Client: The target is a UPF0033 domain-containing protein from Thalassotalea: MIYRYDGASDRCPVPLVQTRLLLKKMDKTDSCIVILKDSGSTRDIPKYLTEKGYYFTSTSHDDGCVELHITIGK

The starting minibinder is: SLRILRKFRLMARLVARVRKEFLGPKSGREAERKILEYYRRGLSLKDARYKITNELLDEAEEKLPEERVLKFLEGLRKAYSEVFDN

Consultant: All structures here, and all verdicts on whether binding rises, falls or holds, are computed rather than measured.

Client: With D58S+L73R in the binder, is binding tightened or loosened?

Consultant: Greatly loosened, by the look of the prediction. Serine reduces a salt bridge with target R20 to a hydrogen bond. Arginine reaches target Q18 but puts a charge beside nonpolar V14 and V17 and leaves P13. Either replacement could be responsible.

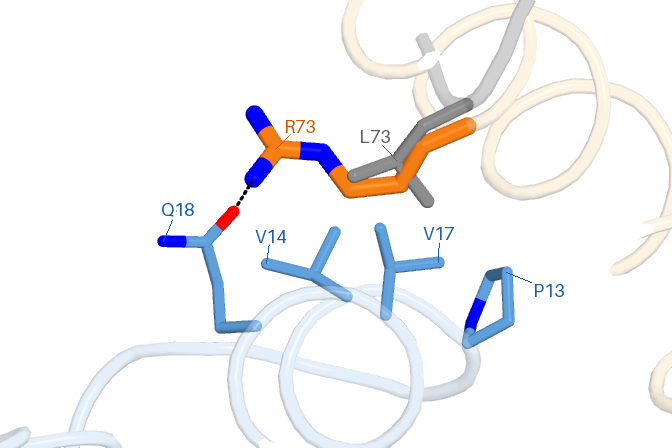
L73R beside target P13, V14, V17 and Q18, with the old side chain gray, the new orange and target residues blue. These views use one predicted model apiece and draw its polar contacts as dashes; the discussion ignores those that don't recur across predictions.

Client: Is binding diminished or enhanced in the A60V+L76M variant?

Consultant: Neither; predicted binding is about the same. Binder position 60 has no lasting target contact either way, and methionine, like leucine, only grazes target P13.

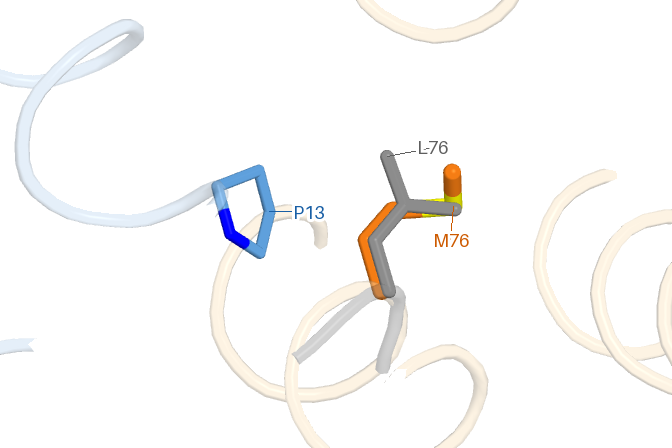
L76M beside target P13.

Client: What does L76R do to affinity?

Consultant: It is predicted to reduce it. Leucine's light touch on target P13 disappears, while binder L73 and R77 also lose that proline. A charge here may unsettle the neighboring packing.

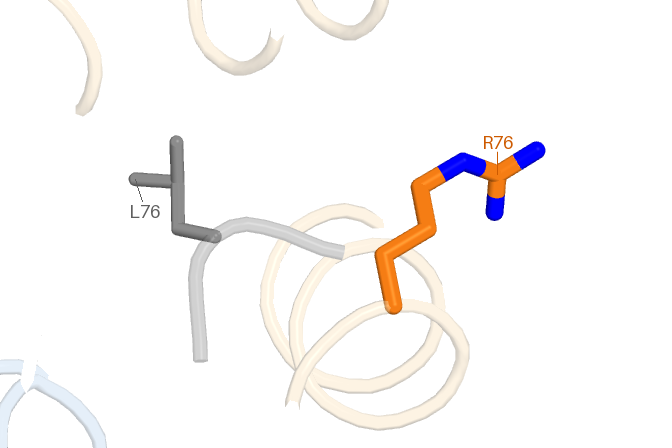
L76R, with the old binder laid onto the new pose.

Client: Where does R77W stand relative to the running best?

Consultant: Behind it in predicted binding. Tryptophan lies against target P13 and V14 just as arginine does, so the contacts don't explain the drop.

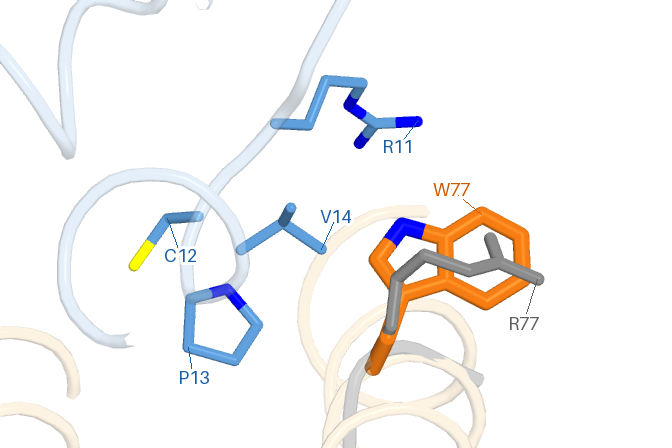
R77W beside target R11, C12, P13 and V14.

Client: Would K46L+Y50S+D58S+L73F outcompete the running best?

Consultant: No, it would be expected to lose. Binder Y50 spans target D44, K47, Y48 and E51, whereas little serine scarcely reaches D44. The other replacements give up a backbone hydrogen bond to target R43, a salt bridge with R20 and packing against P13 and V14, so no single cause emerges.

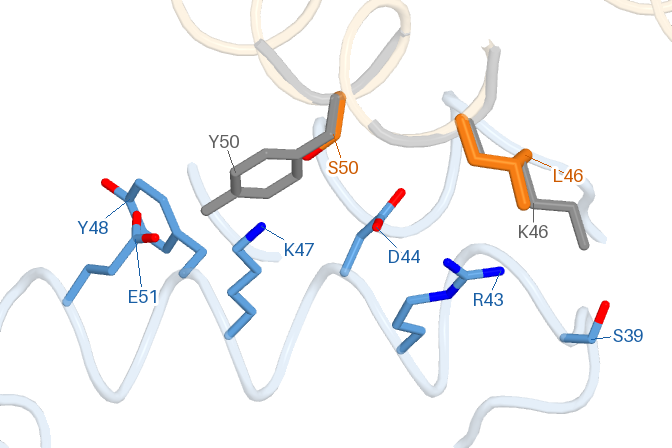
Y50S and K46L beside target S39, R43, D44, K47, Y48 and E51.

Client: Were the binder to carry A60V alone, how would it fare?

Consultant: Likely better, as modelled, making it the running best. This helix 3 position still has no stable target contact, but binder L76 now settles against target P13. Valine may adjust the binder's internal packing, a benefit that L76M apparently offsets in the earlier pairing.

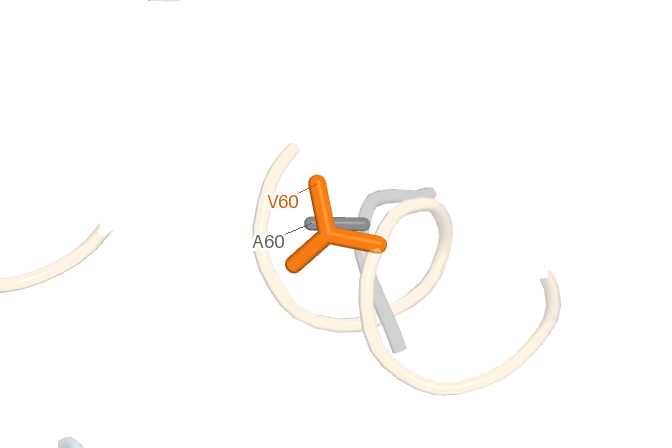
A60V, with no target residue close enough to draw.

Client: With Y50E+N54Q+E66K+R77A added, is binding tightened or loosened?

Consultant: Sharply loosened in the prediction, with no reliable pose. The replacements alter the binder's contacts with target Y48, R20, P13 and V14. Glutamate at 50 might also repel target D44 and E51, but the new contacts are unknown.

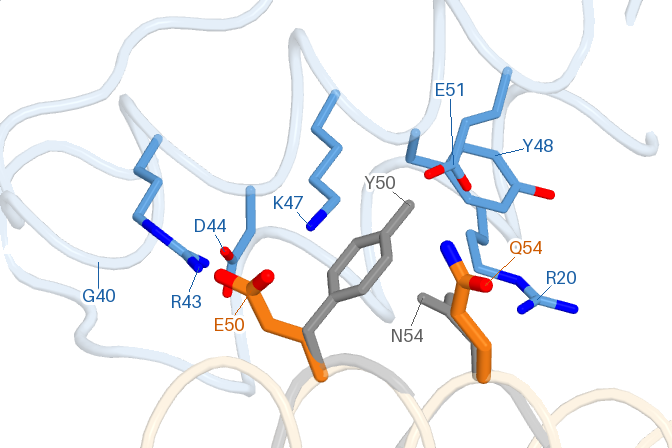
Y50E and N54Q laid onto the earlier pose, beside target R20, G40, R43, D44, K47, Y48 and E51.

Client: Is binding diminished or enhanced in the T53F variant?

Consultant: Diminished, as computed. Threonine brushes target P13, L16 and V17, and phenylalanine presses against P13. However, binder L73 loses target P13 and V14, and binder D85 loses its salt bridge with target R11, suggesting that the ring crowds helix 4 away.

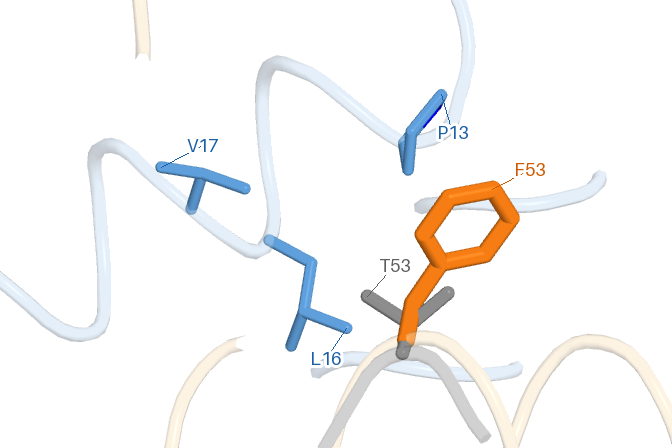
T53F beside target P13, L16 and V17.

Client: What does R49D+Y50W+V69I+R77Y do to affinity?

Consultant: It greatly reduces predicted affinity. Tryptophan keeps most of tyrosine's contacts, but aspartate abandons target C12, the pose shifts, and binder D47 loses its salt bridges with target R43 and K47. New packing against target L21 seemingly cannot compensate.

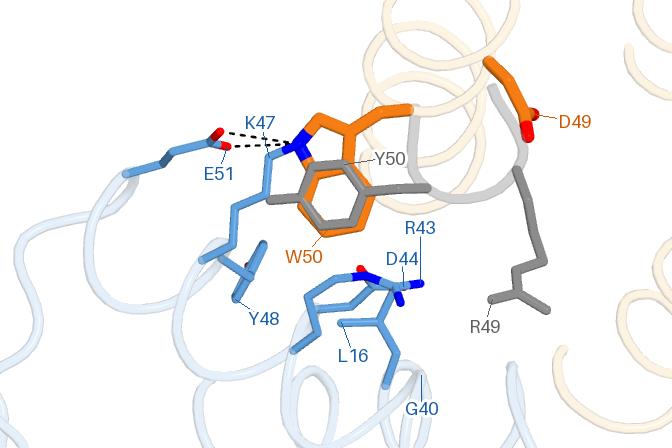
Y50W and R49D beside target L16, G40, R43, D44, K47, Y48 and E51.

Client: Where does N54I stand relative to the running best?

Consultant: Behind it in modelled binding. Isoleucine retains target Y48 and adds L16, but asparagine's hydrogen bonds to target R20 vanish. Polar bonding appears to be worth more here than extra nonpolar contact.

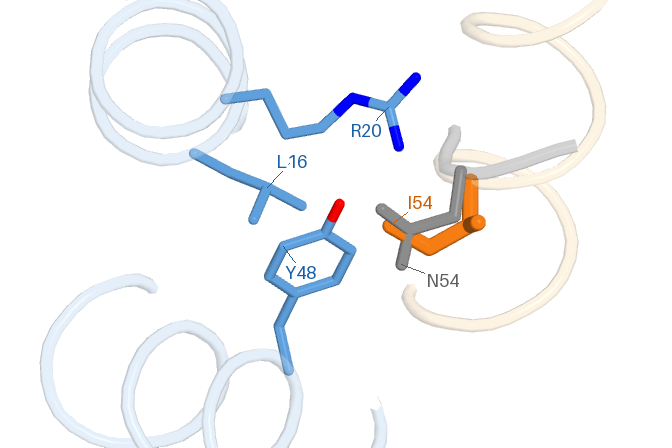
N54I beside target L16, R20 and Y48.

Client: Would L57R+L73V outcompete the running best?

Consultant: No, it is predicted to lose heavily. Valine preserves position 73's contacts. Binder L57 rests on target V17 and R20, whereas arginine leaves V17 and brings its positive charge close to R20. Repulsion is a plausible cause, though this trial doesn't isolate it.

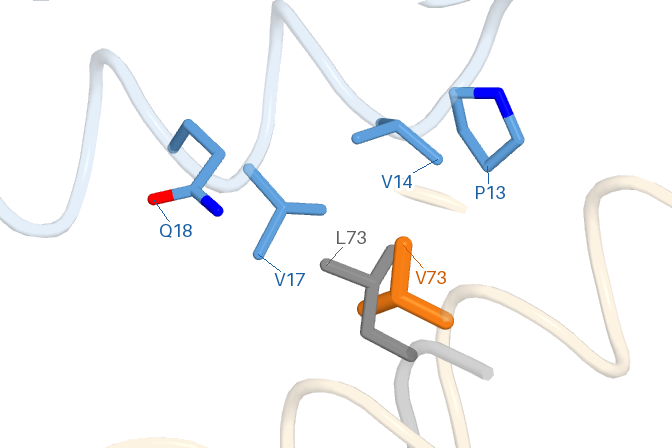
L73V beside target P13, V14, V17 and Q18.

Client: Were the binder to carry D47E+K51R+L73T+D85E, how would it fare?

Consultant: Likely better, by the prediction, and all four enter the running best. The longer acids keep their salt bridges, E47 with target R43 and K47, E85 with target R11. Threonine keeps leucine's partners, and binder R51 makes no lasting contact. Binder R49 now pairs with target D44, and binder E66 meets target L21. No one replacement can take the credit.

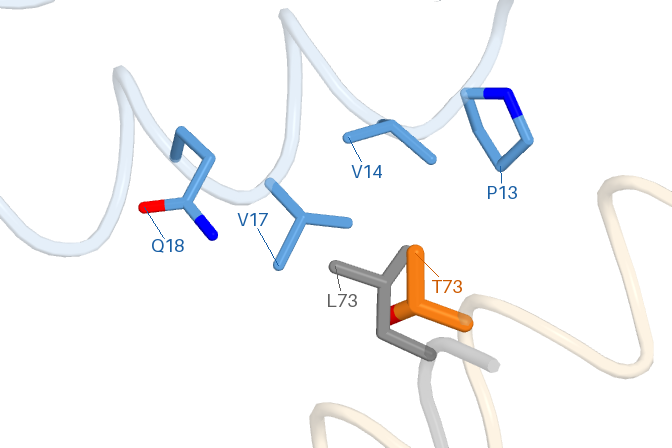
L73T beside target P13, V14, V17 and Q18.

Client: With K46R, is binding tightened or loosened?

Consultant: Seemingly neither, as modelled. Lysine lies against target R43; arginine sets a like charge near it, and binder R49 loses its bridge to target D44, yet without evident cost.

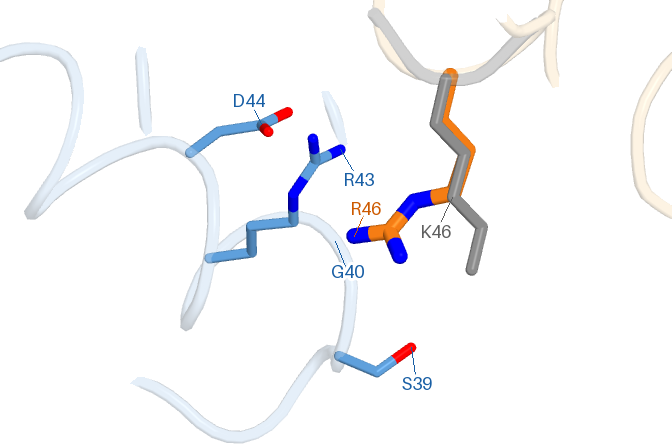
K46R beside target S39, G40, R43 and D44.

Client: Is binding diminished or enhanced in the E66Q variant?

Consultant: It is predicted to stay about the same. Both side chains lean on target L21, a contact that should not require a charge.

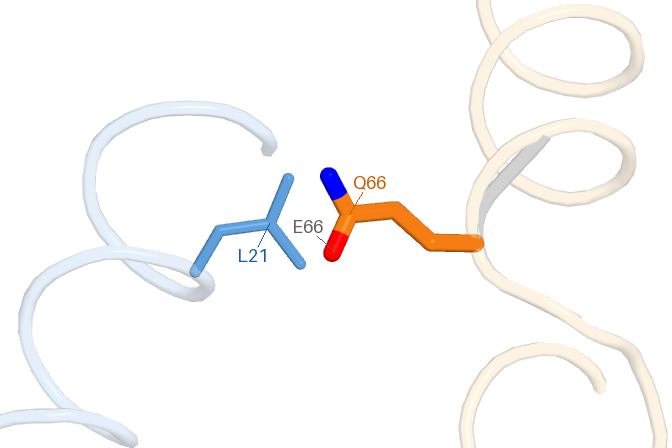
E66Q beside target L21.

Client: What does E47R+R49A+E66D+E85S do to affinity?

Consultant: It reduces computed affinity severely, leaving no trustworthy pose. The side chains that bridge to target R43, K47, D44 and R11 all go, and arginine at 47 would face positive residues. Lost charge pairing is a reasonable inference.

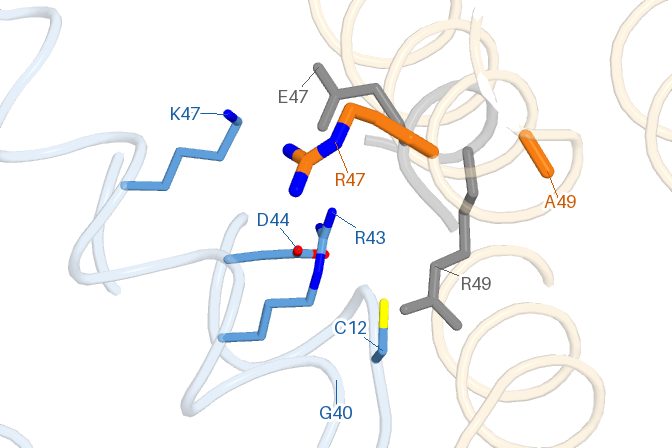
E47R and R49A laid onto the earlier pose, beside target C12, G40, R43, D44 and K47.

Client: Where does Y50E+N54Y+L57V+Y80I stand relative to the running best?

Consultant: Far behind in predicted binding, and its placement is too uncertain to read contacts. The binder gives up the rings that meet target Y48 and P13, the asparagine bonded to target R20, and the leucine covering target V17. Any of these could matter.

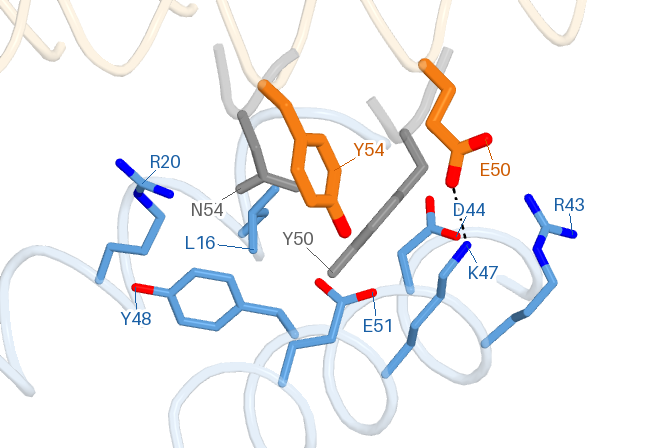
Y50E and N54Y beside target L16, R20, R43, D44, K47, Y48 and E51.

Client: Would L23Y+Y50F+R51K+T73A outcompete the running best?

Consultant: Plausibly not; they are evenly matched in the prediction. Phenylalanine keeps tyrosine's packing without its hydrogen bonds, suggesting that the ring matters most. Alanine retains only target V17, and binder positions 23 and 51 stay out of steady contact. Binder E47 loses its salt bridges while L70 gains target Q18, so effects may cancel.

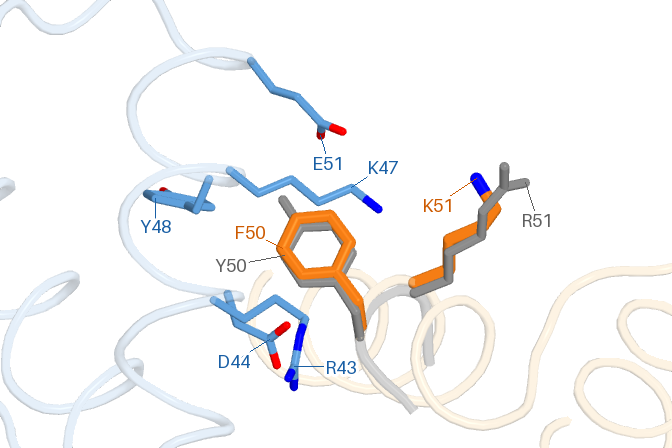
Y50F and R51K beside target R43, D44, K47, Y48 and E51.

Client: Were the binder to carry E47Q+Y50V+N54Y+V69L, how would it fare?

Consultant: Likely much worse, as computed. Glutamine drops the bridges to target R43 and K47, and valine merely skims target D44. The new tyrosine reaches target L16 and the D44 backbone but forfeits the R20 hydrogen bond. Leucine's firmer contact with target V17 apparently cannot cover these losses.

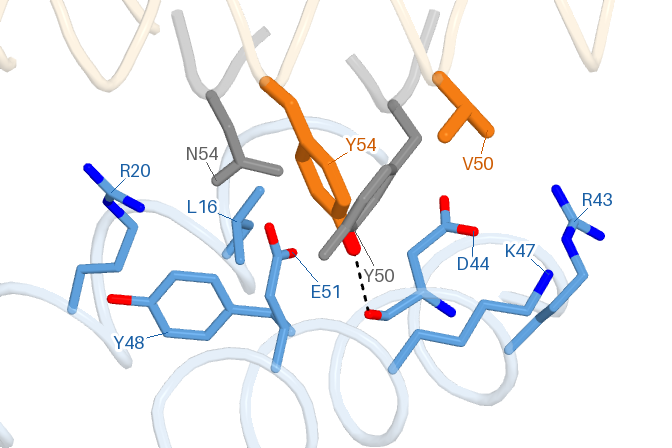
Y50V and N54Y beside target L16, R20, R43, D44, K47, Y48 and E51.

Client: With T73G+E85D, is binding tightened or loosened?

Consultant: Tightened, by the look of the prediction, so both are kept. Aspartate maintains the bridge to target R11. Glycine hardly meets threonine's partners, target P13, V14 and V17, but binder T53, L57 and V69 gain target P13, L16 and L21 respectively. Removing the side chain may let the helices settle closer, though neither replacement appears alone.

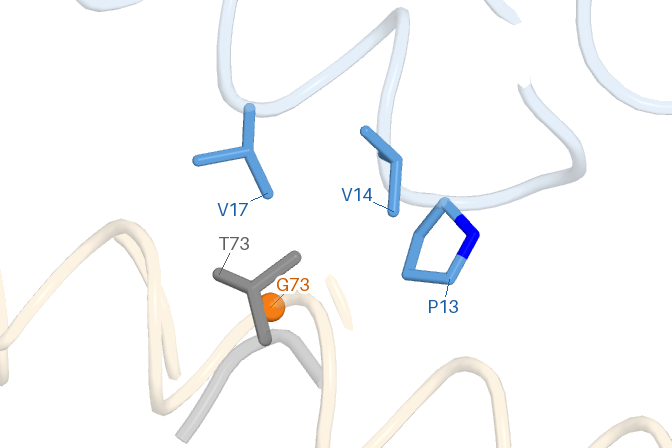
T73G beside target P13, V14 and V17.

Client: Which design is best overall?

Consultant: That last variant, which carries D47E+K51R+A60V+L73G relative to the start and is predicted to bind far better, with a confidently modelled interface: SLRILRKFRLMARLVARVRKEFLGPKSGREAERKILEYYRRGLSLKEARYRITNELLDEVEEKLPEERVLKFGEGLRKAYSEVFDN

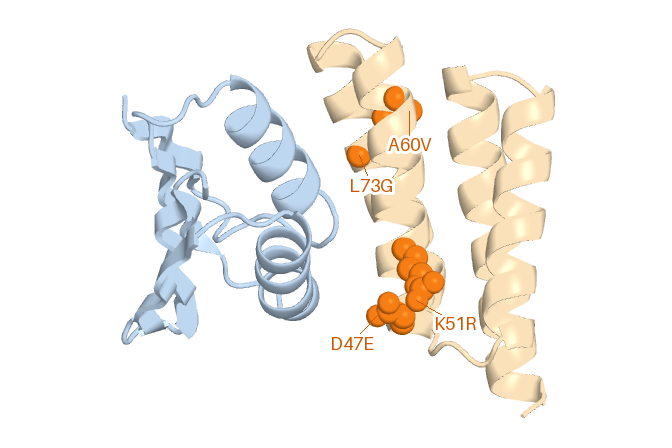
The final complex, with the target pale blue, the binder pale orange and side chains differing from the start as orange spheres.

Client: What does this target want from a binder?

Consultant: The predictions favor an interface built on helices 3 and 4. Binder position 50 suits tyrosine, or perhaps phenylalanine, lying across target D44, K47, Y48 and E51. Around target R20, they favor the binder's hydrogen-bonding N54, acidic D58 and E61, and nonpolar L57, which also covers target L16 and V17.

They also favor matched charges: acids at binder 47 and 85 facing target K47 and R11, and arginine at 49 facing target D44. Around target P13, the preferred set is binder T53, L76, R77 and Y80, with a small residue at 73. Valine at 60 seems to help indirectly, while 46 and 66 tolerate conservative replacements.

Single replacements argue against a bulky ring at 53 or 77, isoleucine at 54 and arginine at 76. Combined trials caution, less conclusively, against small or acidic residues at 50, serine at 58, and positive charges at 47, 57 or 73.